# Substitutions in a nanobody against an ABM domain-containing protein

The target was an ABM domain-containing protein from Methanosarcinaceae.

Target sequence: MTIRVVAKNQVKPEKVQEFMGLCKNLVEETLKEEGCIEYGVYQELENPEALTMLEEWKDESSLDEHLKSNHFREIFPLLSECLEKETEISICRKKL

Starting nanobody, numbered sequentially along the chain: EVQLVESGGGLVQPGGSLRLSCTASGMNIIILEMGWYRQAPGNQRELAATIKLSGSTNYADSVKGRFTISRDKNTVYLQMNSLKPEDTAVYYCHLNVLSAGRGETQYWGQGTQVTVSS

The two are predicted to dock like this:
């Protein structure tokens, strides 16, 4: 069963461009992972500081491997410095 | 900085139930794994149950079917059913945390006494 991840980020206004630049590298490397079905960054239309990662993984093991990956562990600290508040993460199983 | 608050221990009769909780907080962190280790007097600290951010769980053989671990964001719960005198121990909340300034670091709670006695 696939795993959907929704990670909502509220980015400091002055850091939005920096956040997006870091995400570009993260997305490029993450899409190379065998278990990655979908990985992208989405900006809210009416709130440009609200940036959401929409991800889909083959299974729980694939997500676990992503969280252990060098590209995630190297980039996450830099992304987190751009945030106003803690990322809101929902991890869901696809039911329909 | 990661802070954690443990609760839920106590004295219970054999066959009873207890629910432990541990809430973690901090800025710029991802908590990769949360759980409980336990230590009975004279013994080494041993895994009881853990849960990863992905939802994957790991249980000691001695608690399978009786303990259930669950996670709601940065709070982890351990539902302990059908408790036995052998479950008497100090239960320590354990976190494996990825933080911006420190990389991957482990954190331990102060411990919560669970006593199962008639």

Every structure and every effect described here came from computational prediction, and none was measured.

## A100F

In a word, the prediction for A100F was "worse". In the parent, A100 of the binder's CDR3 loop rested against P77 on a target helix. With phenylalanine there, no reliable binding pose emerged, which suggested too little room for a ring. The starting design remained the parent.

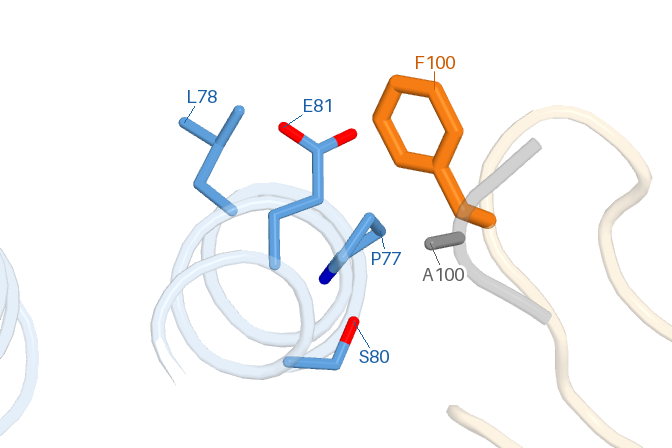
A100F near target P77, L78, S80 and E81, with the old side chain in gray, the new one in orange and target residues in blue. The close-ups each come from a single predicted structure, whose polar contacts are dashed; the text counts only contacts that most of the models share.

## G101D

With G101D, predicted affinity rose sharply. Neither glycine nor aspartate at this CDR3 position made steady contact with the target. Elsewhere, binder L32 began to pack against target L67, and binder K52 formed a salt bridge with target D64, while binder S56 lost its hydrogen bond to D64. The effect was presumably indirect, perhaps because replacing a flexible glycine restrained the loop. This variant became the parent.

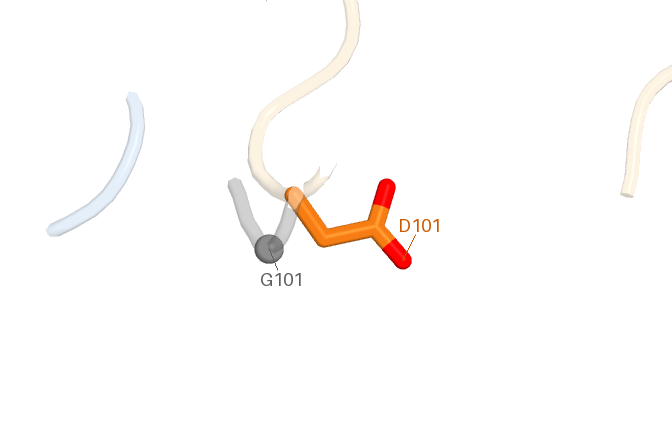
G101D, with no target residue close enough to be drawn.

## G55A+L98N

The entry for G55A+L98N read: probably a much worse binder. In the parent, CDR2 residue G55 only grazed target E60, whereas CDR3 residue L98 packed against target F72, R73 and F76. The variant could not be placed with confidence. Putting a polar amide against two aromatic rings was a plausible cause, but the loss of glycine could also have mattered. Neither substitution was kept.

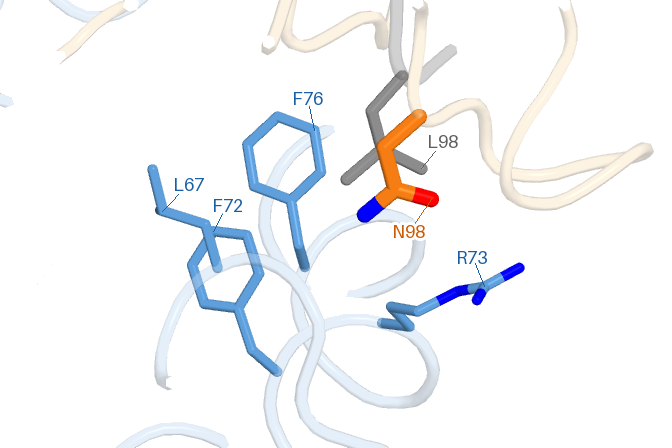
L98N beside target L67, F72, R73 and F76.

## L98M

When L98M was introduced, the computed verdict was severe impairment. Methionine preserved the binder's contacts with target R73 and F76 but lost F72. Both side chains are hydrophobic, so shape was the likelier explanation: branched leucine seemed to fill this site in a way that an unbranched chain could not. Leucine stayed.

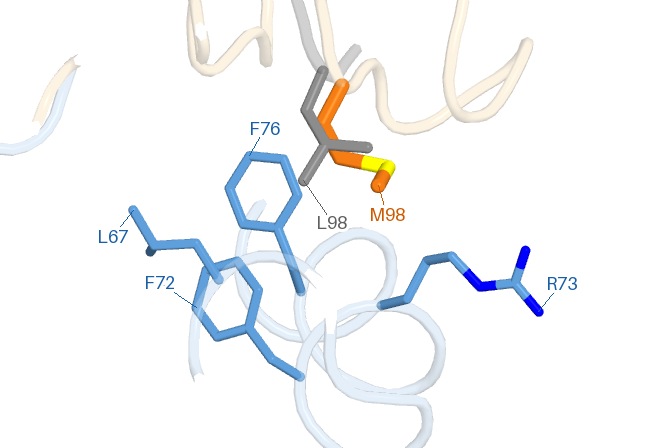
L98M among target L67, F72, R73 and F76.

## A100L

A100L looked like a large step backward in predicted binding. The parent's alanine lay against target P77, and leucine, like phenylalanine before it, left the complex without a dependable pose. Since an aliphatic and an aromatic replacement both fared badly, bulk appeared to be the problem. Alanine was retained.

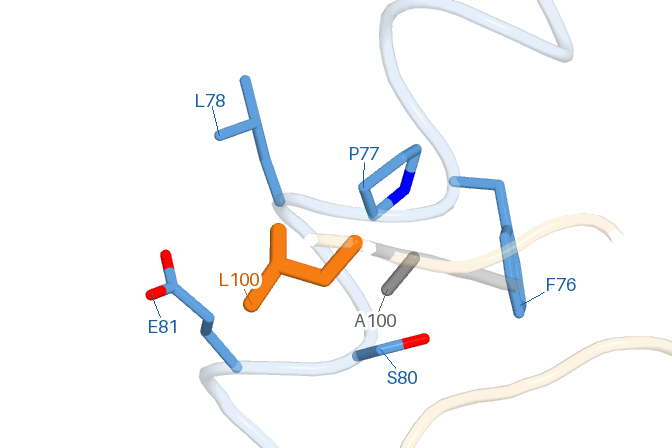
A100L near target F76, P77, L78, S80 and E81.

## L32D

L32D was best summed up as far worse for predicted binding. Leucine at this CDR1 position packed against target L67, which aspartate hardly reached. A short, charged side chain is costly to strip of water and offers little to a hydrophobic partner, which probably explained the loss. The parent was unchanged.

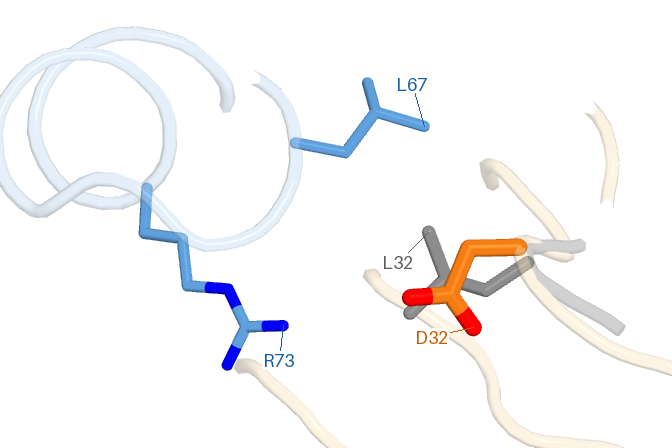
L32D with target L67 and R73.

## M27V+L32Y

With M27V+L32Y, affinity was expected to fall steeply. In CDR1, M27 had made no steady contact, and valine only brushed target E86. Tyrosine at binder position 32 packed against target K68 instead of L67, and binder N28 gained a backbone hydrogen bond to E86. Losing L67 again fitted the aspartate result, although a role for M27V could not be excluded. The pair was discarded.

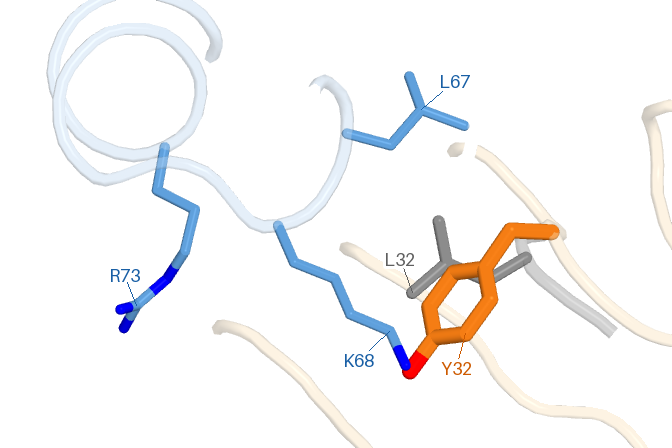
L32Y with target L67, K68 and R73.

## L53F

L53F went down as a probable better binder. In the parent, this CDR2 leucine packed only against target I91. Phenylalanine reached L63 and L67 on a target helix as well as I89 and I91 on a strand, so the larger ring appeared to fill a hydrophobic site that leucine had left partly empty.

Nearby, binder K52 exchanged its salt bridge with target D64 for a packing contact. Binder S54 gained a backbone hydrogen bond to D64, and binder S56 lost its hydrogen bond to target E60. L53F joined G101D in the parent.

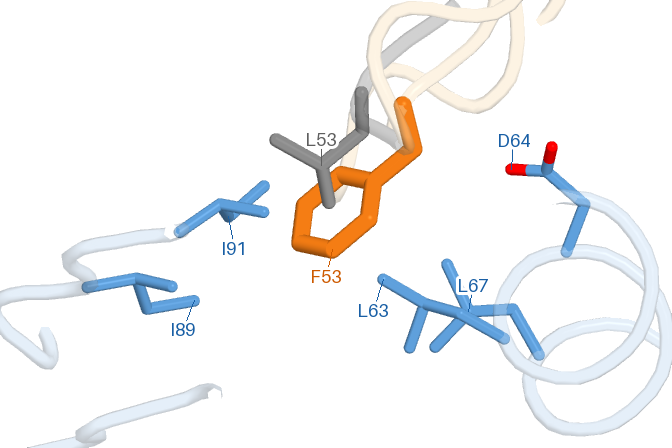
L53F among target L63, D64, L67, I89 and I91.

## L98Y

Once L98Y was introduced, the modelled verdict was a major loss of binding. Of leucine's three target partners, tyrosine kept only R73, giving up both F72 and F76. An aromatic residue might seem a natural match for two phenylalanines, but this rigid ring with its polar tip apparently did not fit against them. L98 was retained.

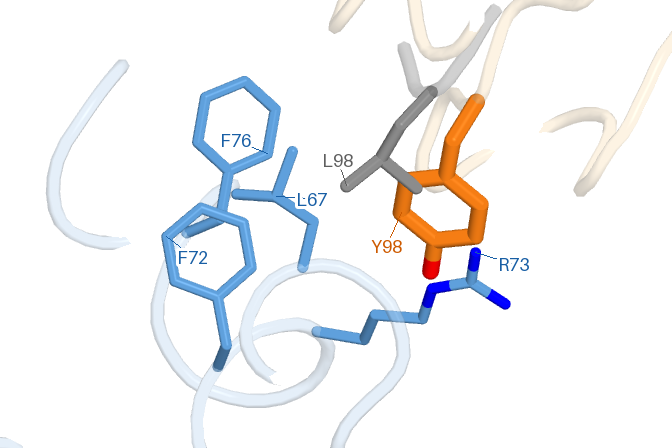
L98Y beside target L67, F72, R73 and F76.

## S56L+N96V

S56L+N96V looked like an improvement in predicted affinity. Serine 56 in CDR2 had made only slight contact with target E60 and D64, whereas leucine packed against E60 and S61. Even polar residues offer carbon atoms for a nonpolar side chain to lie against. In CDR3, neither N96 nor V96 touched the target steadily.

The new packing was the visible explanation, but valine might have helped shape the loop, and the two effects were not separated. Both substitutions passed into the parent.

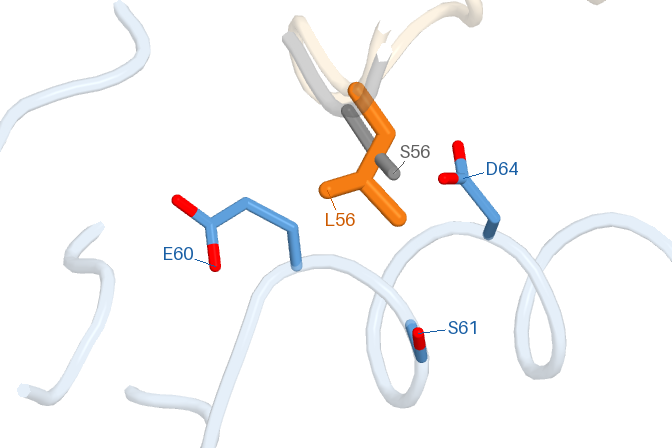
S56L near target E60, S61 and D64.

## I29P+F53W

The short description of I29P+F53W was "much worse", as far as predicted binding went. Binder I29 in CDR1 had scarcely touched target F76, while binder F53 sat against target L63, L67, I89 and I91. The variant yielded no trustworthy pose. Tryptophan may have overfilled the site, or proline may have distorted CDR1, and this variant could not distinguish the two. Neither was carried forward.

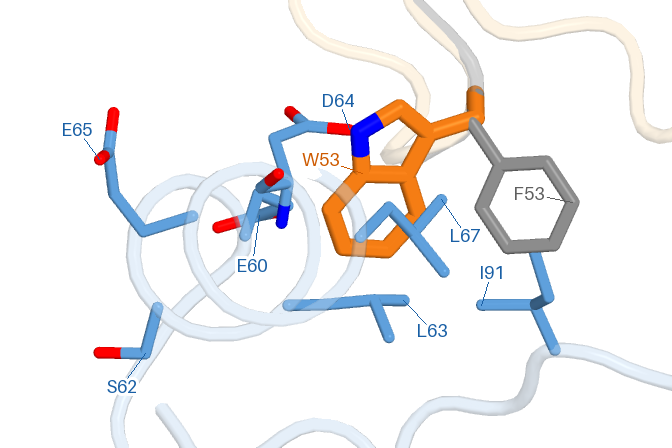
F53W laid onto the parent's pose, with target E60, S62, L63, D64, E65, L67 and I91.

## S99D+Q106E

With S99D+Q106E, predicted affinity stayed about where it was. In CDR3, position 99 grazed target F76 as either serine or aspartate, and position 106 had no steady contact before or after. Binder A100 gained packing against F76 without evident benefit. The two new charges probably lay too far toward the periphery to matter, and the parent stood.

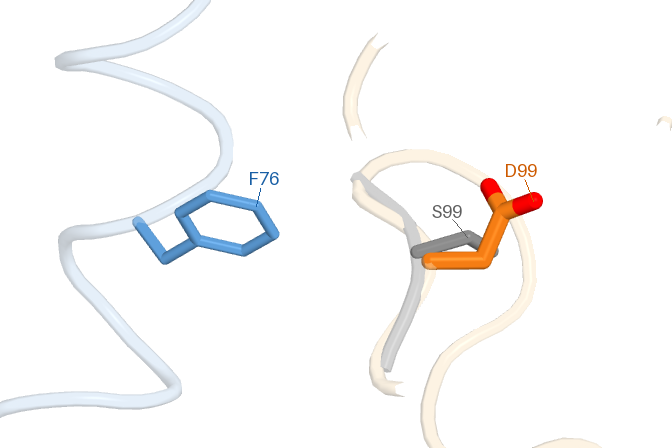
S99D next to target F76.

## L56Q+L98E

The note on L56Q+L98E was: probably a worse binder. Glutamine at binder position 56 replaced leucine's packing against target E60 and S61 with glancing contacts to those residues and D64. Glutamate at binder position 98 still packed against target R73 and F76 and formed a salt bridge with R73, but it lost F72.

Binder K52 also ceased to lie near the like charge of target K68. These electrostatic gains seemed insufficient to repay the packing lost at two positions, and the pair was dropped.

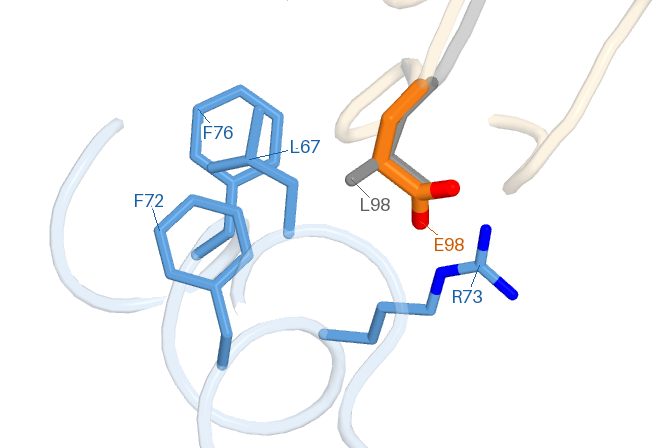
L98E with target L67, F72, R73 and F76.

## I30F

On introducing I30F, the verdict was a large predicted impairment. Isoleucine in CDR1 packed against target F72 and F76. Phenylalanine kept F76 and reached L67 and I89, but no longer met F72. As at binder position 98, a poorer outcome accompanied the loss of F72, suggesting that new hydrophobic contacts nearby could not stand in for it. I30 stayed.

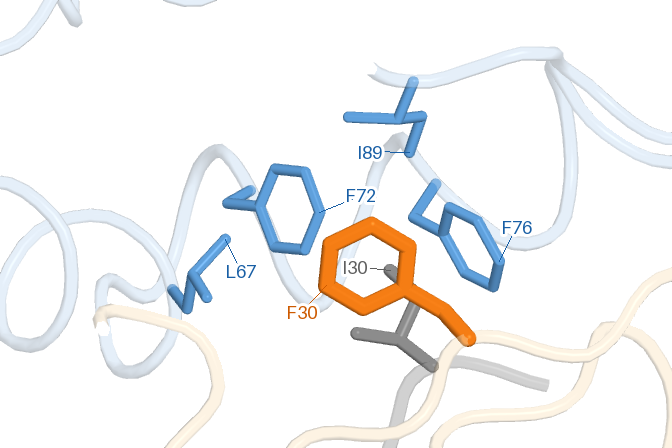
I30F among target L67, F72, F76 and I89.

## S54A

S54A looked like a step backward for computed binding. Alanine preserved this CDR2 residue's packing against target E60 and L63 and its backbone hydrogen bond to D64. It lacked the hydroxyl for serine's additional hydrogen bond to D64, which was the likely reason for the decline. Binder N28 gained a backbone hydrogen bond to target E86, but that did not compensate, and serine was kept.

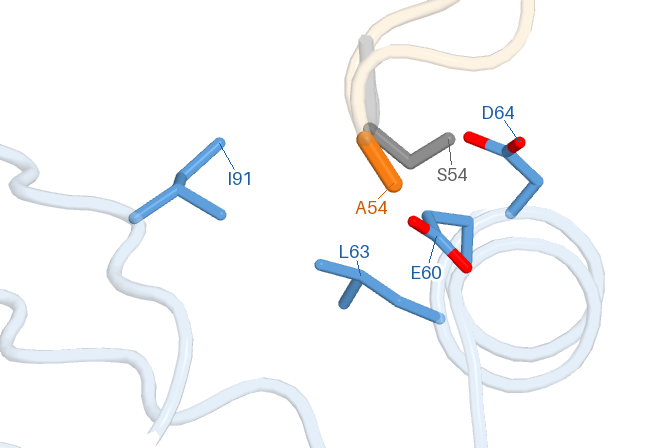
S54A with target E60, L63, D64 and I91.

## L32D

In the current parent, the prediction for L32D again came down to "far worse". This time the aspartate formed a salt bridge with target R73, and binder E104 gained packing against that arginine. Leucine's contact with target L67 was nevertheless gone. Even with a charged partner available, aspartate appeared unable to replace that hydrophobic contact, so L32 remained.

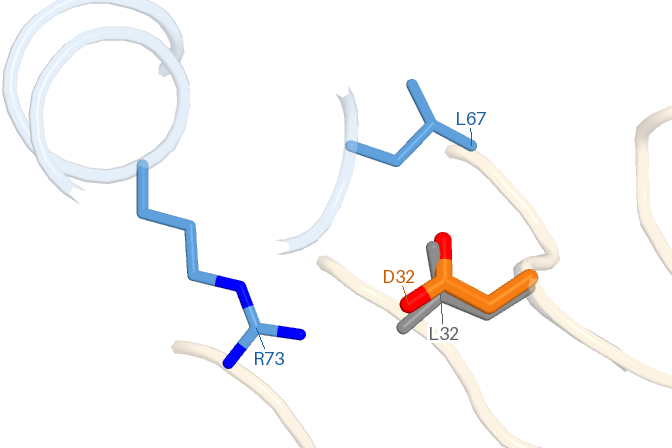
L32D alongside target L67 and R73.

## L56T+S99T

With L56T+S99T, affinity was predicted to decrease. Threonine at binder position 56 only skimmed target E60 and D64, where leucine had packed against E60 and S61, and binder S54 lost its packing against target L63. Binder position 99 continued to graze target F76. The contacts pointed to looser CDR2 packing, although neither substitution was tested alone. The parent was kept.

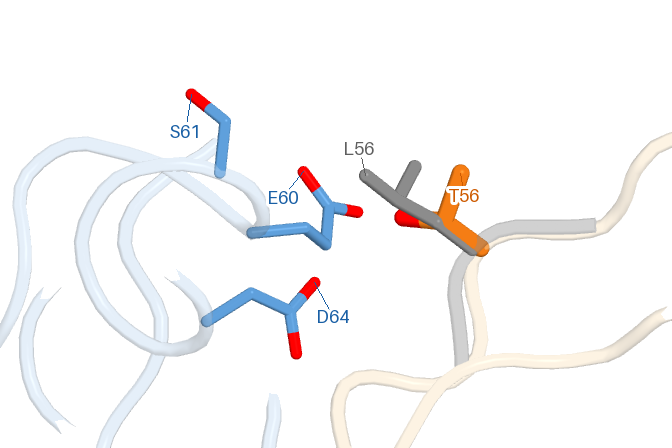
L56T near target E60, S61 and D64.

## S54Y

S54Y was marked as probably a much worse binder. The parent's serine lay against target E60 and L63 while hydrogen bonding to D64, and with tyrosine no convincing pose was found. Tyrosine also carries a hydroxyl, but on a ring that was probably too large for this spot. Together with S54A, this suggested a need for both small size and a hydrogen-bonding group. Serine stayed.

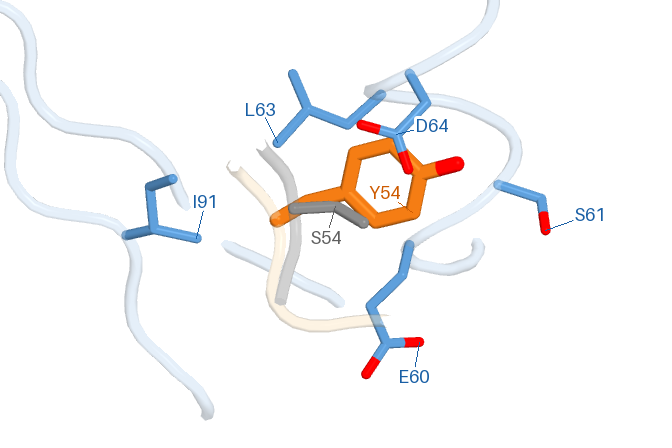
S54Y laid onto the parent's pose, with target E60, S61, L63, D64 and I91.

## S99D

On its own, S99D brought a predicted verdict of essentially no change. Like serine, aspartate made only marginal contact with target F76. Binder A100 gained packing against F76, and binder N28 gained a backbone hydrogen bond to target E86, but neither yielded a clear advantage. The substitution was not adopted.

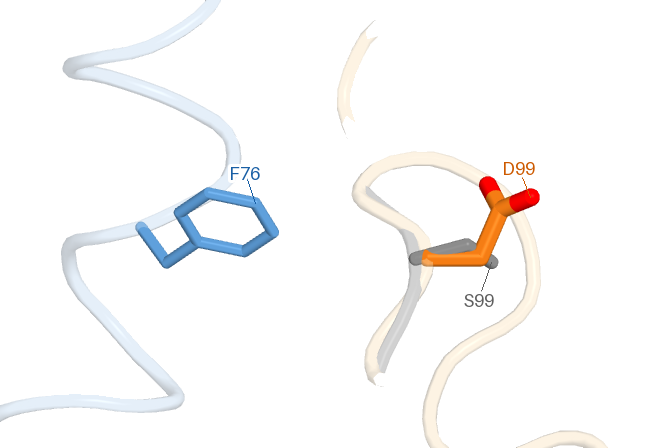
S99D beside target F76.

## The resulting design

The best design overall carried L53F+S56L+N96V+G101D. It was predicted to bind far better than the starting nanobody, and its interface was modelled with confidence.

Final sequence: EVQLVESGGGLVQPGGSLRLSCTASGMNIIILEMGWYRQAPGNQRELAATIKFSGLTNYADSVKGRFTISRDKNTVYLQMNSLKPEDTAVYYCHLVVLSADRGETQYWGQGTQVTVSS

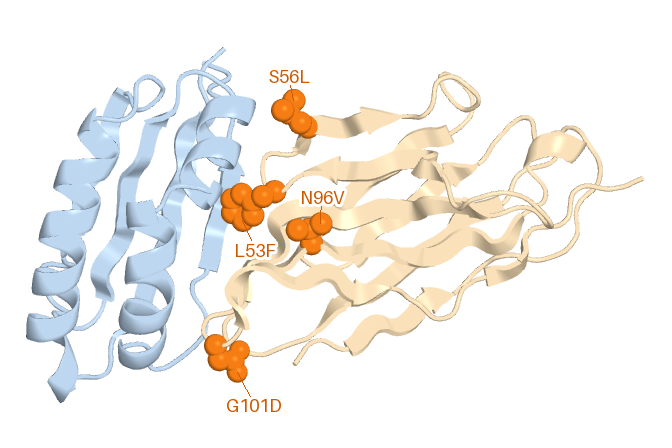
The whole final complex, with the target in pale blue, the binder in pale orange and the side chains that differ from the start as orange spheres.

## What the predictions favored for this target

The predictions favored closely fitted hydrophobic side chains at the center of the interface. Binder F53 spanned target L63, L67, I89 and I91, and binder L32 also covered L67. Binder I30 and L98 both met target F72 and F76, and every replacement at those two positions fared worse, either losing F72 or giving no reliable pose.

Two positions favored small residues: alanine at binder position 100 against target P77, and serine at binder position 54, with its hydrogen bonds to target D64. Leucine at binder position 56, against target E60 and S61, and V96 were favored as a pair. D101 brought a large predicted gain without steady target contact. Binder N28 against target S80, K52 against target D64 and the salt bridge from E104 to target R73 completed the interface, but those positions were never varied. Binder positions 99 and 106 tolerated acidic residues with little effect.

The predictions argued against bulk at binder positions 54 and 100, against aromatic rings at 30 and 98, and against giving up hydrophobic packing on target L67 or F72 for a salt bridge to R73.